The target is transcriptional coactivator p15 (PC4) C-terminal domain-containing protein.

Target sequence: MKEEFSYEILEEVAVLSENARGWRKELNLISWNGRPPKFDLREWAPDHEKMGKGITLTNEEFAELSKTIKSM

Starting nanobody, numbered sequentially along the chain: QLQLVESGGGLVQAGGSMRLSCAASGTFTILSMGWHRQAPGKQRELVARINVQFTKYDDSVKGRFTISRDNTKNTVYLQMNSLKVEDTAVYYCAALAADLGRSTDVYEYWGQGTQVTVSS

Computed backbone of the complex, before any changes:
Amino acid sequence: MKEEFSYEILEEVAVLSENARGWRKELNLISWNGRPPKFDLREWAPDHEKMGKGITLTNEEFAELSKTIKSM
Amino acid sequence: QLQLVESGGGLVQAGGSMRLSCAASGTFTILSMGWHRQAPGKQRELVARINVQFTKYDDSVKGRFTISRDNTKNTVYLQMNSLKVEDTAVYYCAALAADLGRSTDVYEYWGQGTQVTVSS
Repeated sequence: MKEEFSYEILEEVAVLSENARGWRKELNLISWNGRPPKFDLREWAPDHEKMGKGITLTNEEFAELSKTIKSM
Repeated sequence: QLQLVESGGGLVQAGGSMRLSCAASGTFTILSMGWHRQAPGKQRELVARINVQFTKYDDSVKGRFTISRDNTKNTVYLQMNSLKVEDTAVYYCAALAADLGRSTDVYEYWGQGTQVTVSS
């Protein structure tokens, strides 16, 4: 845990799926390098041991996604 | 701005029960709500939080405290049973919320706190 790269999961929002190996696709609120938090959609190993593939959304992008889903 | 209105609290004997409530008002998207507490000389600590999928408790209150949420009213309740002197603290309602119509970040909002005192 060096100050060059850090992250903190501030809120575990949802688990979307879990595979047979225990990897979970999750929506979380994450602070990257101490910056204000953003929504993050990402695969995680059990107990958040490893970060998998994912994408970070700005709050504006997440708001647009939410509006779209609610309108479906 | 999101406003949190707390009710409950007061003096209770050890082994007793108490119920706290907190209502959020405003037109924000509420991601989670819950309770933190701060005992004299200590840092504020999580008691319980709830969102649409998860409920989280501090280990010291598991089995004794129950958090619940009425999503239609954005209201959270904390039922505290089997109270101990160690539960004495100021209890703060907290909500994590986002403003969908503005270029604002997600923020943690706090109530004013209510004193819970457990006497032996």

All structures and binding outcomes here are computed, not measured.

## Design 1: Positions 100, 102 and 106

What happens when the nanobody's CDR3 loop receives Leu100 to Asp, Arg102 to Lys and Val106 to Ala?

Result: Predicted affinity decreases, and the starting design stays. Neither version is placed reliably on the target, so contacts cannot explain the difference.

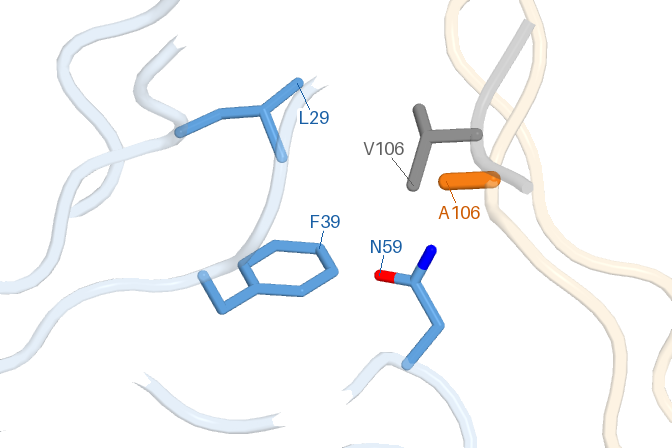
Val106 to Ala, with the old side chain gray, the new one orange and target residues Leu29, Phe39 and Asn59 blue. In every panel, a dashed line is a polar contact in that particular model; the text follows the consensus of the predictions, so the two can differ.

## Design 2: Position 51

How does Asn51 to Lys in CDR2 fare?

Result: It comes out behind the start in the prediction and is dropped. Lysine adds length and positive charge, but its contacts are unknown because the binding geometry remains uncertain.

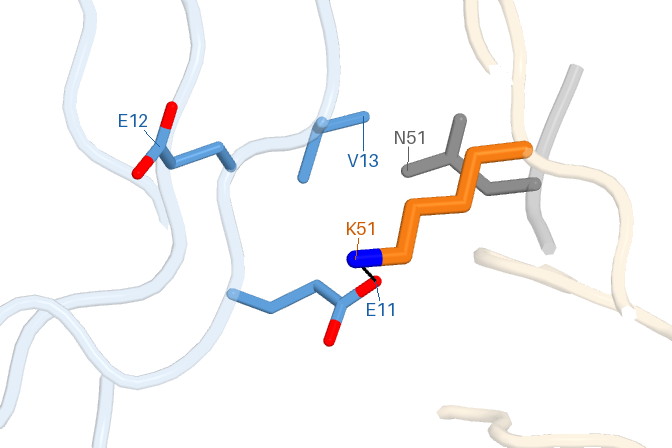
Asn51 to Lys, with target Glu11, Glu12 and Val13.

## Design 3: Positions 53, 54 and 100

What follows from Gln53 to Tyr and Phe54 to Ile in CDR2, plus Leu100 to Gln in CDR3?

Result: The calculation disfavors the set, leaving the start in place. There is still no dependable complex to suggest why.

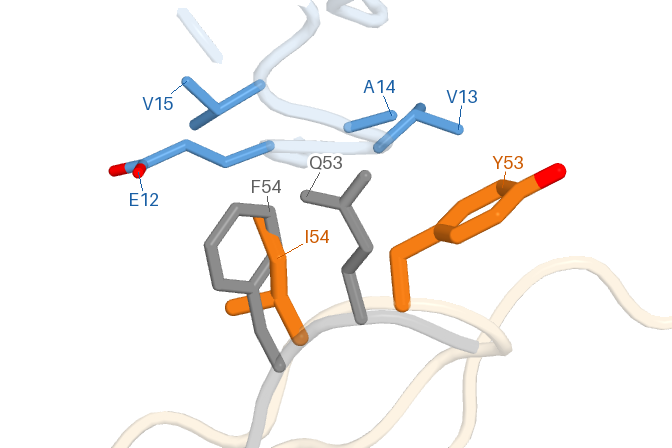
Gln53 to Tyr and Phe54 to Ile, with target Glu12 through Val15.

## Design 4: Position 104

What does Thr104 to Tyr do in CDR3?

Result: Predicted affinity increases, making this the best design so far. The nanobody now takes a credible position, with Tyr104 against the target helix at Asn59, Glu60 and Ala63 and a backbone hydrogen bond to Asn59. The broad ring probably covers helix surface that threonine cannot reach.

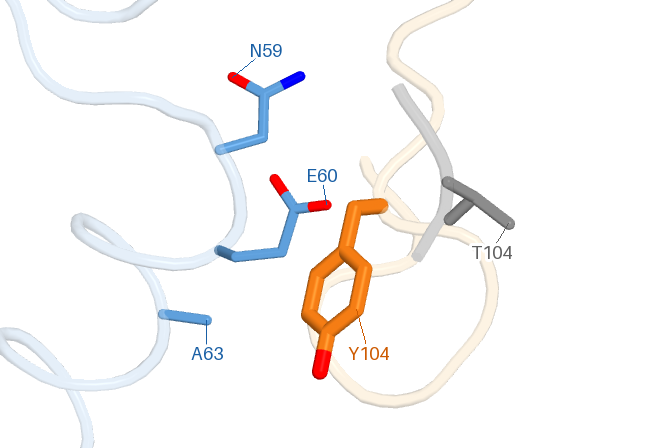
Thr104 to Tyr, with target Asn59, Glu60 and Ala63.

## Design 5: Position 96

Does Leu96 to Arg in CDR3 make a difference?

Result: The replacement is predicted to be tolerated, with essentially no change, and Leu96 stays. Both side chains touch target Glu11, and arginine adds a salt bridge to it. The cost of removing water from the charges may cancel that gain.

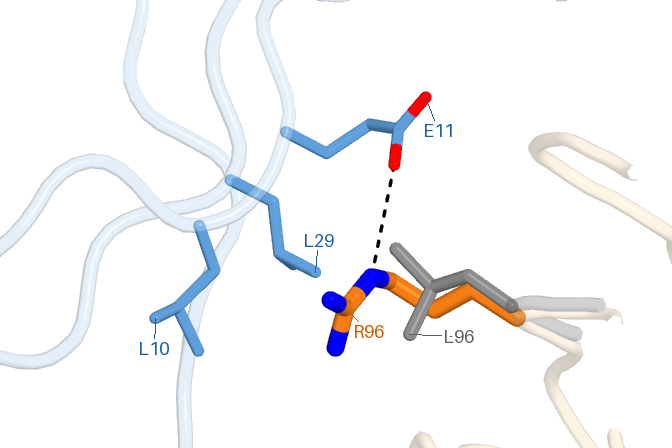
Leu96 to Arg, with target Leu10, Glu11 and Leu29.

## Design 6: Positions 54, 96 and 100

How does Phe54 to Asn in CDR2 combine with Leu96 to Phe and Leu100 to Ser in CDR3?

Result: The combination is predicted to be damaging and is set aside. Beforehand, Phe54 rests on target Glu12, Ala14 and Val15, Leu96 on target Glu11, and Leu100 on target Phe62 and Ala63. Afterward, no reliable arrangement emerges. Lost hydrophobic contact may contribute, though no single replacement can be blamed.

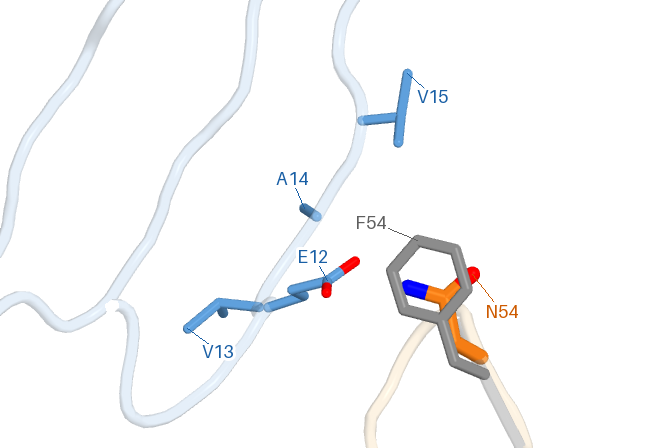
Phe54 to Asn, with target Glu12 through Val15.

## Design 7: Position 51

What is the effect of Asn51 to His in CDR2?

Result: Predicted affinity decreases sharply, so Asn51 remains. Asparagine hydrogen-bonds to target Glu11 and the backbone of Glu12, whereas the histidine version cannot be placed with confidence. The ring may be too bulky for this polar site.

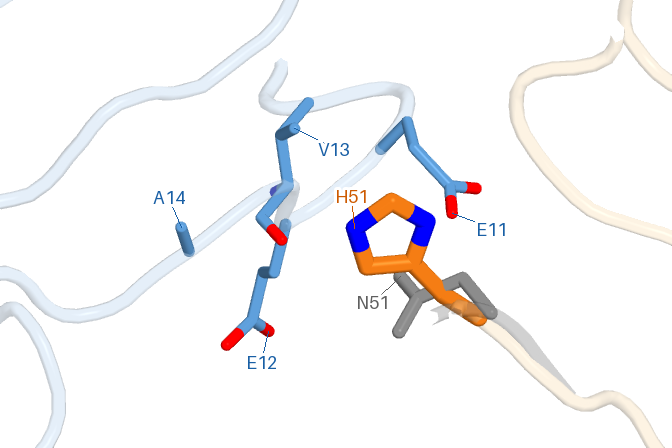
Asn51 to His, overlaid on the earlier design's pose, with target Glu11 through Ala14.

## Design 8: Position 98

What comes of Ala98 to Leu in CDR3?

Result: The calculation strongly favors it, and it joins Tyr104 in the best design so far. Alanine makes no lasting contact, while leucine reaches target Phe39 and Asn59. Filling that space with a nonpolar side chain apparently outweighs the contacts lost between Phe54 and target Val15, Leu100 and target Phe62, and Tyr104 and target Asn59, although the backbone hydrogen bond there survives.

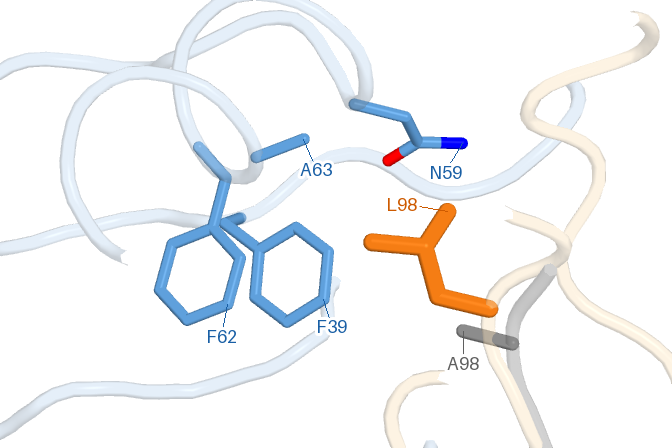
Ala98 to Leu, with target Phe39, Asn59, Phe62 and Ala63.

## Design 9: Positions 32, 104 and 105

What about Ser32 to Asn in CDR1, with Tyr104 to His and Asp105 to Thr in CDR3?

Result: This design falls behind in the prediction and is not kept. Asn32 retains the hydrogen bond to target Glu11 and also leans on it, Gln53 gains contact with target Val15, and position 105 still only grazes target Asn59. His104 keeps its links to target Asn59 and Glu60 but loses Ala63. Reduced helix coverage is one possible cause, not tested alone.

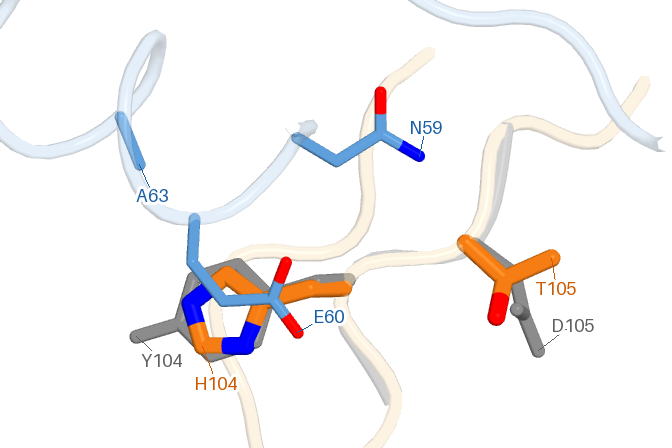
Tyr104 to His and Asp105 to Thr, with target Asn59, Glu60 and Ala63.

## Design 10: Positions 32, 54 and 98

How do Ser32 to Arg, Phe54 to Lys and Leu98 to Asn, one in each CDR, fare together?

Result: Predicted affinity decreases, and none is retained. Arg32 trades a hydrogen bond for a salt bridge and close contact with target Glu11. Lys54 pairs with the charge of target Glu12, giving up phenylalanine's fit against Glu12 and Ala14. Asn98 touches target Phe39 but no longer Asn59, while Leu100 gains target Ala63. The new charge pairs seem not to repay the lost nonpolar surface.

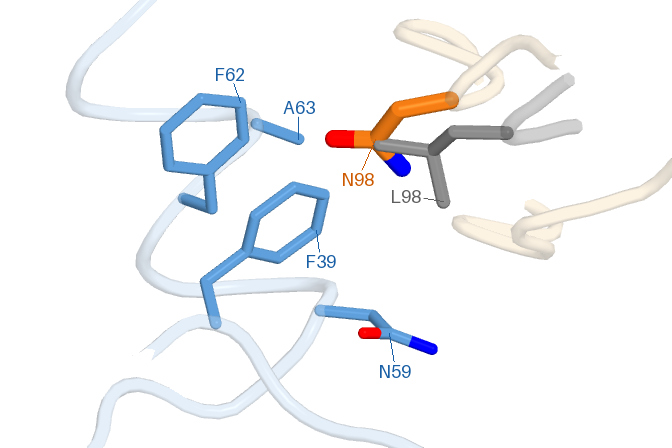
Leu98 to Asn, with target Phe39, Asn59, Phe62 and Ala63.

## Design 11: Positions 29, 31 and 108

What happens with Thr29 to Ile and Leu31 to Val in CDR1, plus Glu108 to Met in CDR3?

Result: The set is predicted to be advantageous, and all three carry forward. Unlike threonine, Ile29 settles against target Phe62 and Ala63. Val31 keeps target Phe39 and adds Glu11, while position 108 has no stable contact either way. Elsewhere, Arg49 gains a salt bridge to target Glu11, Leu96 meets target Leu29, and Tyr104 again lies against target Asn59. A better hydrophobic fit of CDR1 is plausible, but the credit cannot be divided.

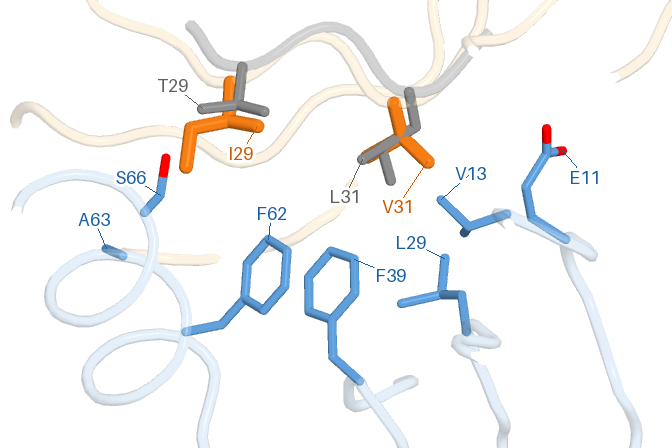
Thr29 to Ile and Leu31 to Val, with target residues including Glu11, Phe39, Phe62 and Ala63.

## Design 12: Position 29

How does the prediction respond to Ile29 to Asp in CDR1?

Result: Aspartate is disfavored by the calculation, so Ile29 stays. Contacts with target Phe62 and Ala63 give way to a hydrogen bond with target Ser66 and a salt bridge with target Lys70. Leu98 gains target Ala63, and Val106 loses target Leu29. Covering the helix's nonpolar patch appears to be worth more than these polar links.

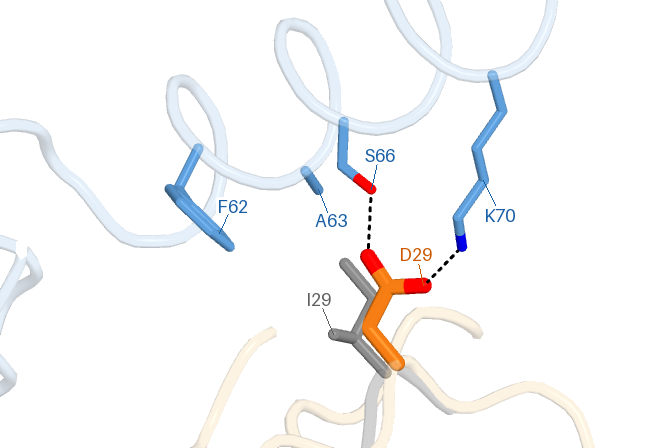
Ile29 to Asp, with target Phe62, Ala63, Ser66 and Lys70.

## Design 13: Positions 53, 54 and 105

What do Gln53 to His and Phe54 to Tyr in CDR2 do alongside Asp105 to Gly in CDR3?

Result: The design comes out far behind in the prediction and is dropped. His53 still touches target Ala14 but lacks the hydrogen bond to the Val15 backbone. Tyr54 keeps target Glu12 and hydrogen-bonds to Glu11, yet loses Val13 and Ala14. Position 105 still just brushes target Asn59. A poorer fit along the strand, or extra loop flexibility from glycine, could be responsible.

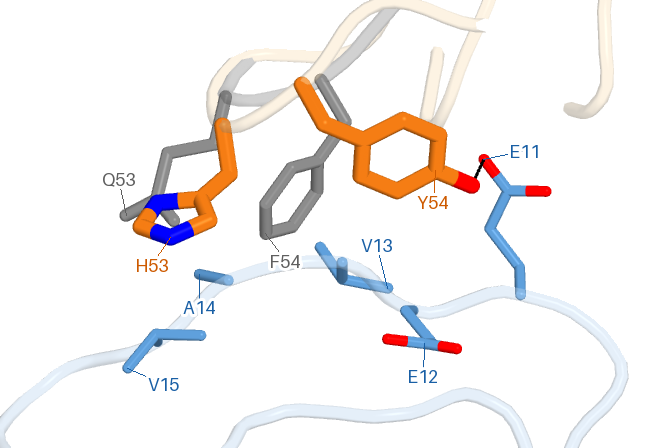
Gln53 to His and Phe54 to Tyr, with target Glu11 through Val15.

## Design 14: Position 55

What follows from Thr55 to Ile in CDR2?

Result: Predicted affinity is about the same, and Thr55 is kept. Neither side chain consistently touches the target, which probably explains the indifference.

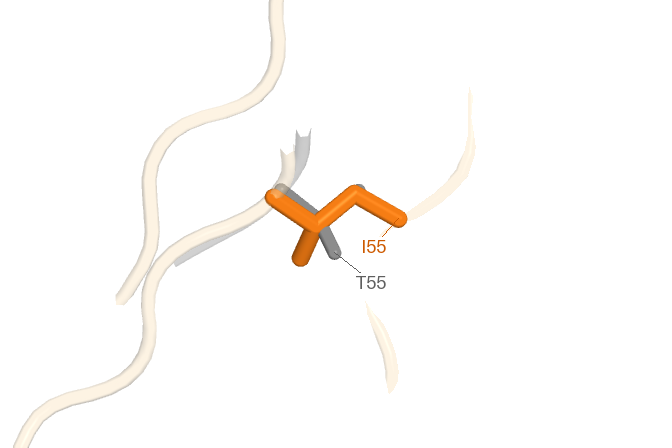
Thr55 to Ile, with no target residue near enough to draw.

## Design 15: Position 51

How does Asn51 to His in CDR2 fare now that the replacements from designs 8 and 11 are present?

Result: It is again predicted to be very damaging, and Asn51 stays. This time histidine keeps the hydrogen bonds to target Glu11 and the Glu12 backbone and also presses against Glu11, while Val31 gains target Val13. These contacts do not explain the drop, though the ring may introduce strain.

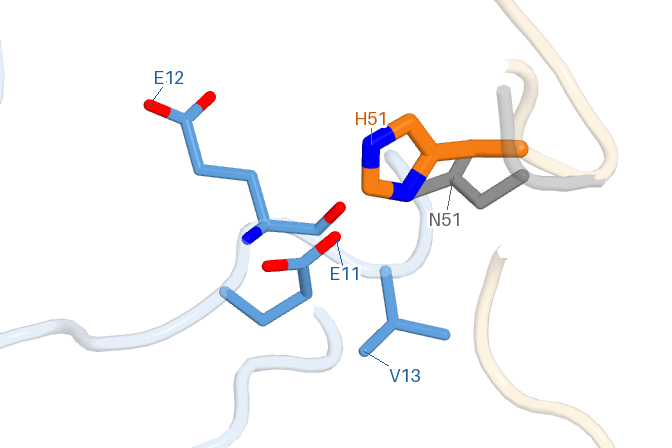
Asn51 to His, with target Glu11, Glu12 and Val13.

## Design 16: Position 31

What is the effect of Val31 to Tyr in CDR1?

Result: The calculation strongly disfavors it, so Val31 remains. Tyrosine keeps target Phe39 but exchanges Glu11 for Phe62. Meanwhile, Ile29 loses target Phe62, Tyr104 its close fit on target Asn59, and Val106 target Leu29. The large ring probably crowds its neighbors out of place.

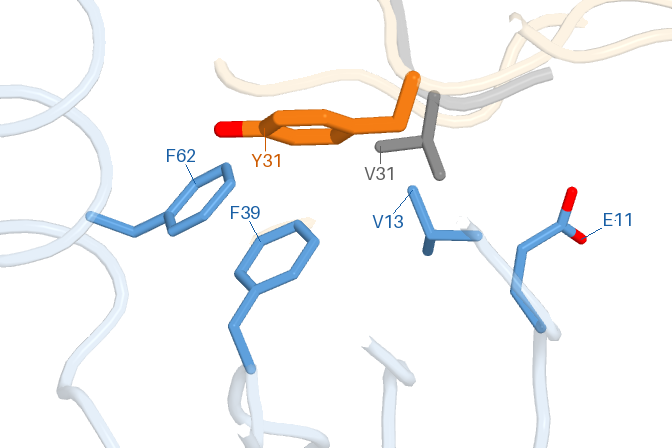
Val31 to Tyr, with target Glu11, Val13, Phe39 and Phe62.

## Which design leads overall?

Design 11 does, coming out far ahead of the start in the prediction, with moderate confidence in its modelled interface. It carries Thr29 to Ile, Leu31 to Val, Ala98 to Leu, Thr104 to Tyr and Glu108 to Met.

Final sequence: QLQLVESGGGLVQAGGSMRLSCAASGTFIIVSMGWHRQAPGKQRELVARINVQFTKYDDSVKGRFTISRDNTKNTVYLQMNSLKVEDTAVYYCAALALDLGRSYDVYMYWGQGTQVTVSS

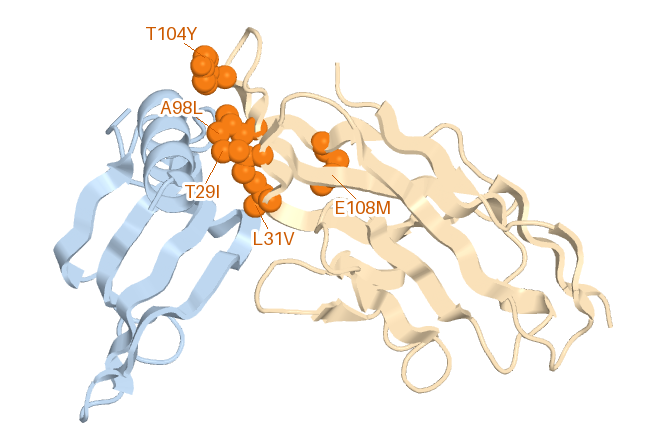
The final complex, with the target pale blue, the nanobody pale orange and side chains that differ from the start as orange spheres.

## What does this target want from a binder?

Along the target helix from Asn59 to Ala63, the predictions favor hydrophobic or aromatic cover from the nanobody's Ile29, Leu98 and Tyr104, each supported by a single-replacement comparison. Nearby, compact Val31 meets target Phe39, while Leu96 and Val106 cover target Leu29.

Along the target strand from Glu11 to Val15, they favor well-fitted polar groups beside a nonpolar ring. The nanobody's Ser32, Arg49 and Asn51 engage Glu11, Asn51 and Gln53 hydrogen-bond to the strand's backbone, and Phe54 lies against it. The preferences at positions 32, 53 and 54 are less certain, because these change only in groups.

The predictions argue against histidine or lysine at nanobody position 51, a bulky tyrosine at 31, and trading hydrophobic side chains for salt bridges, which brings no computed gain in these designs.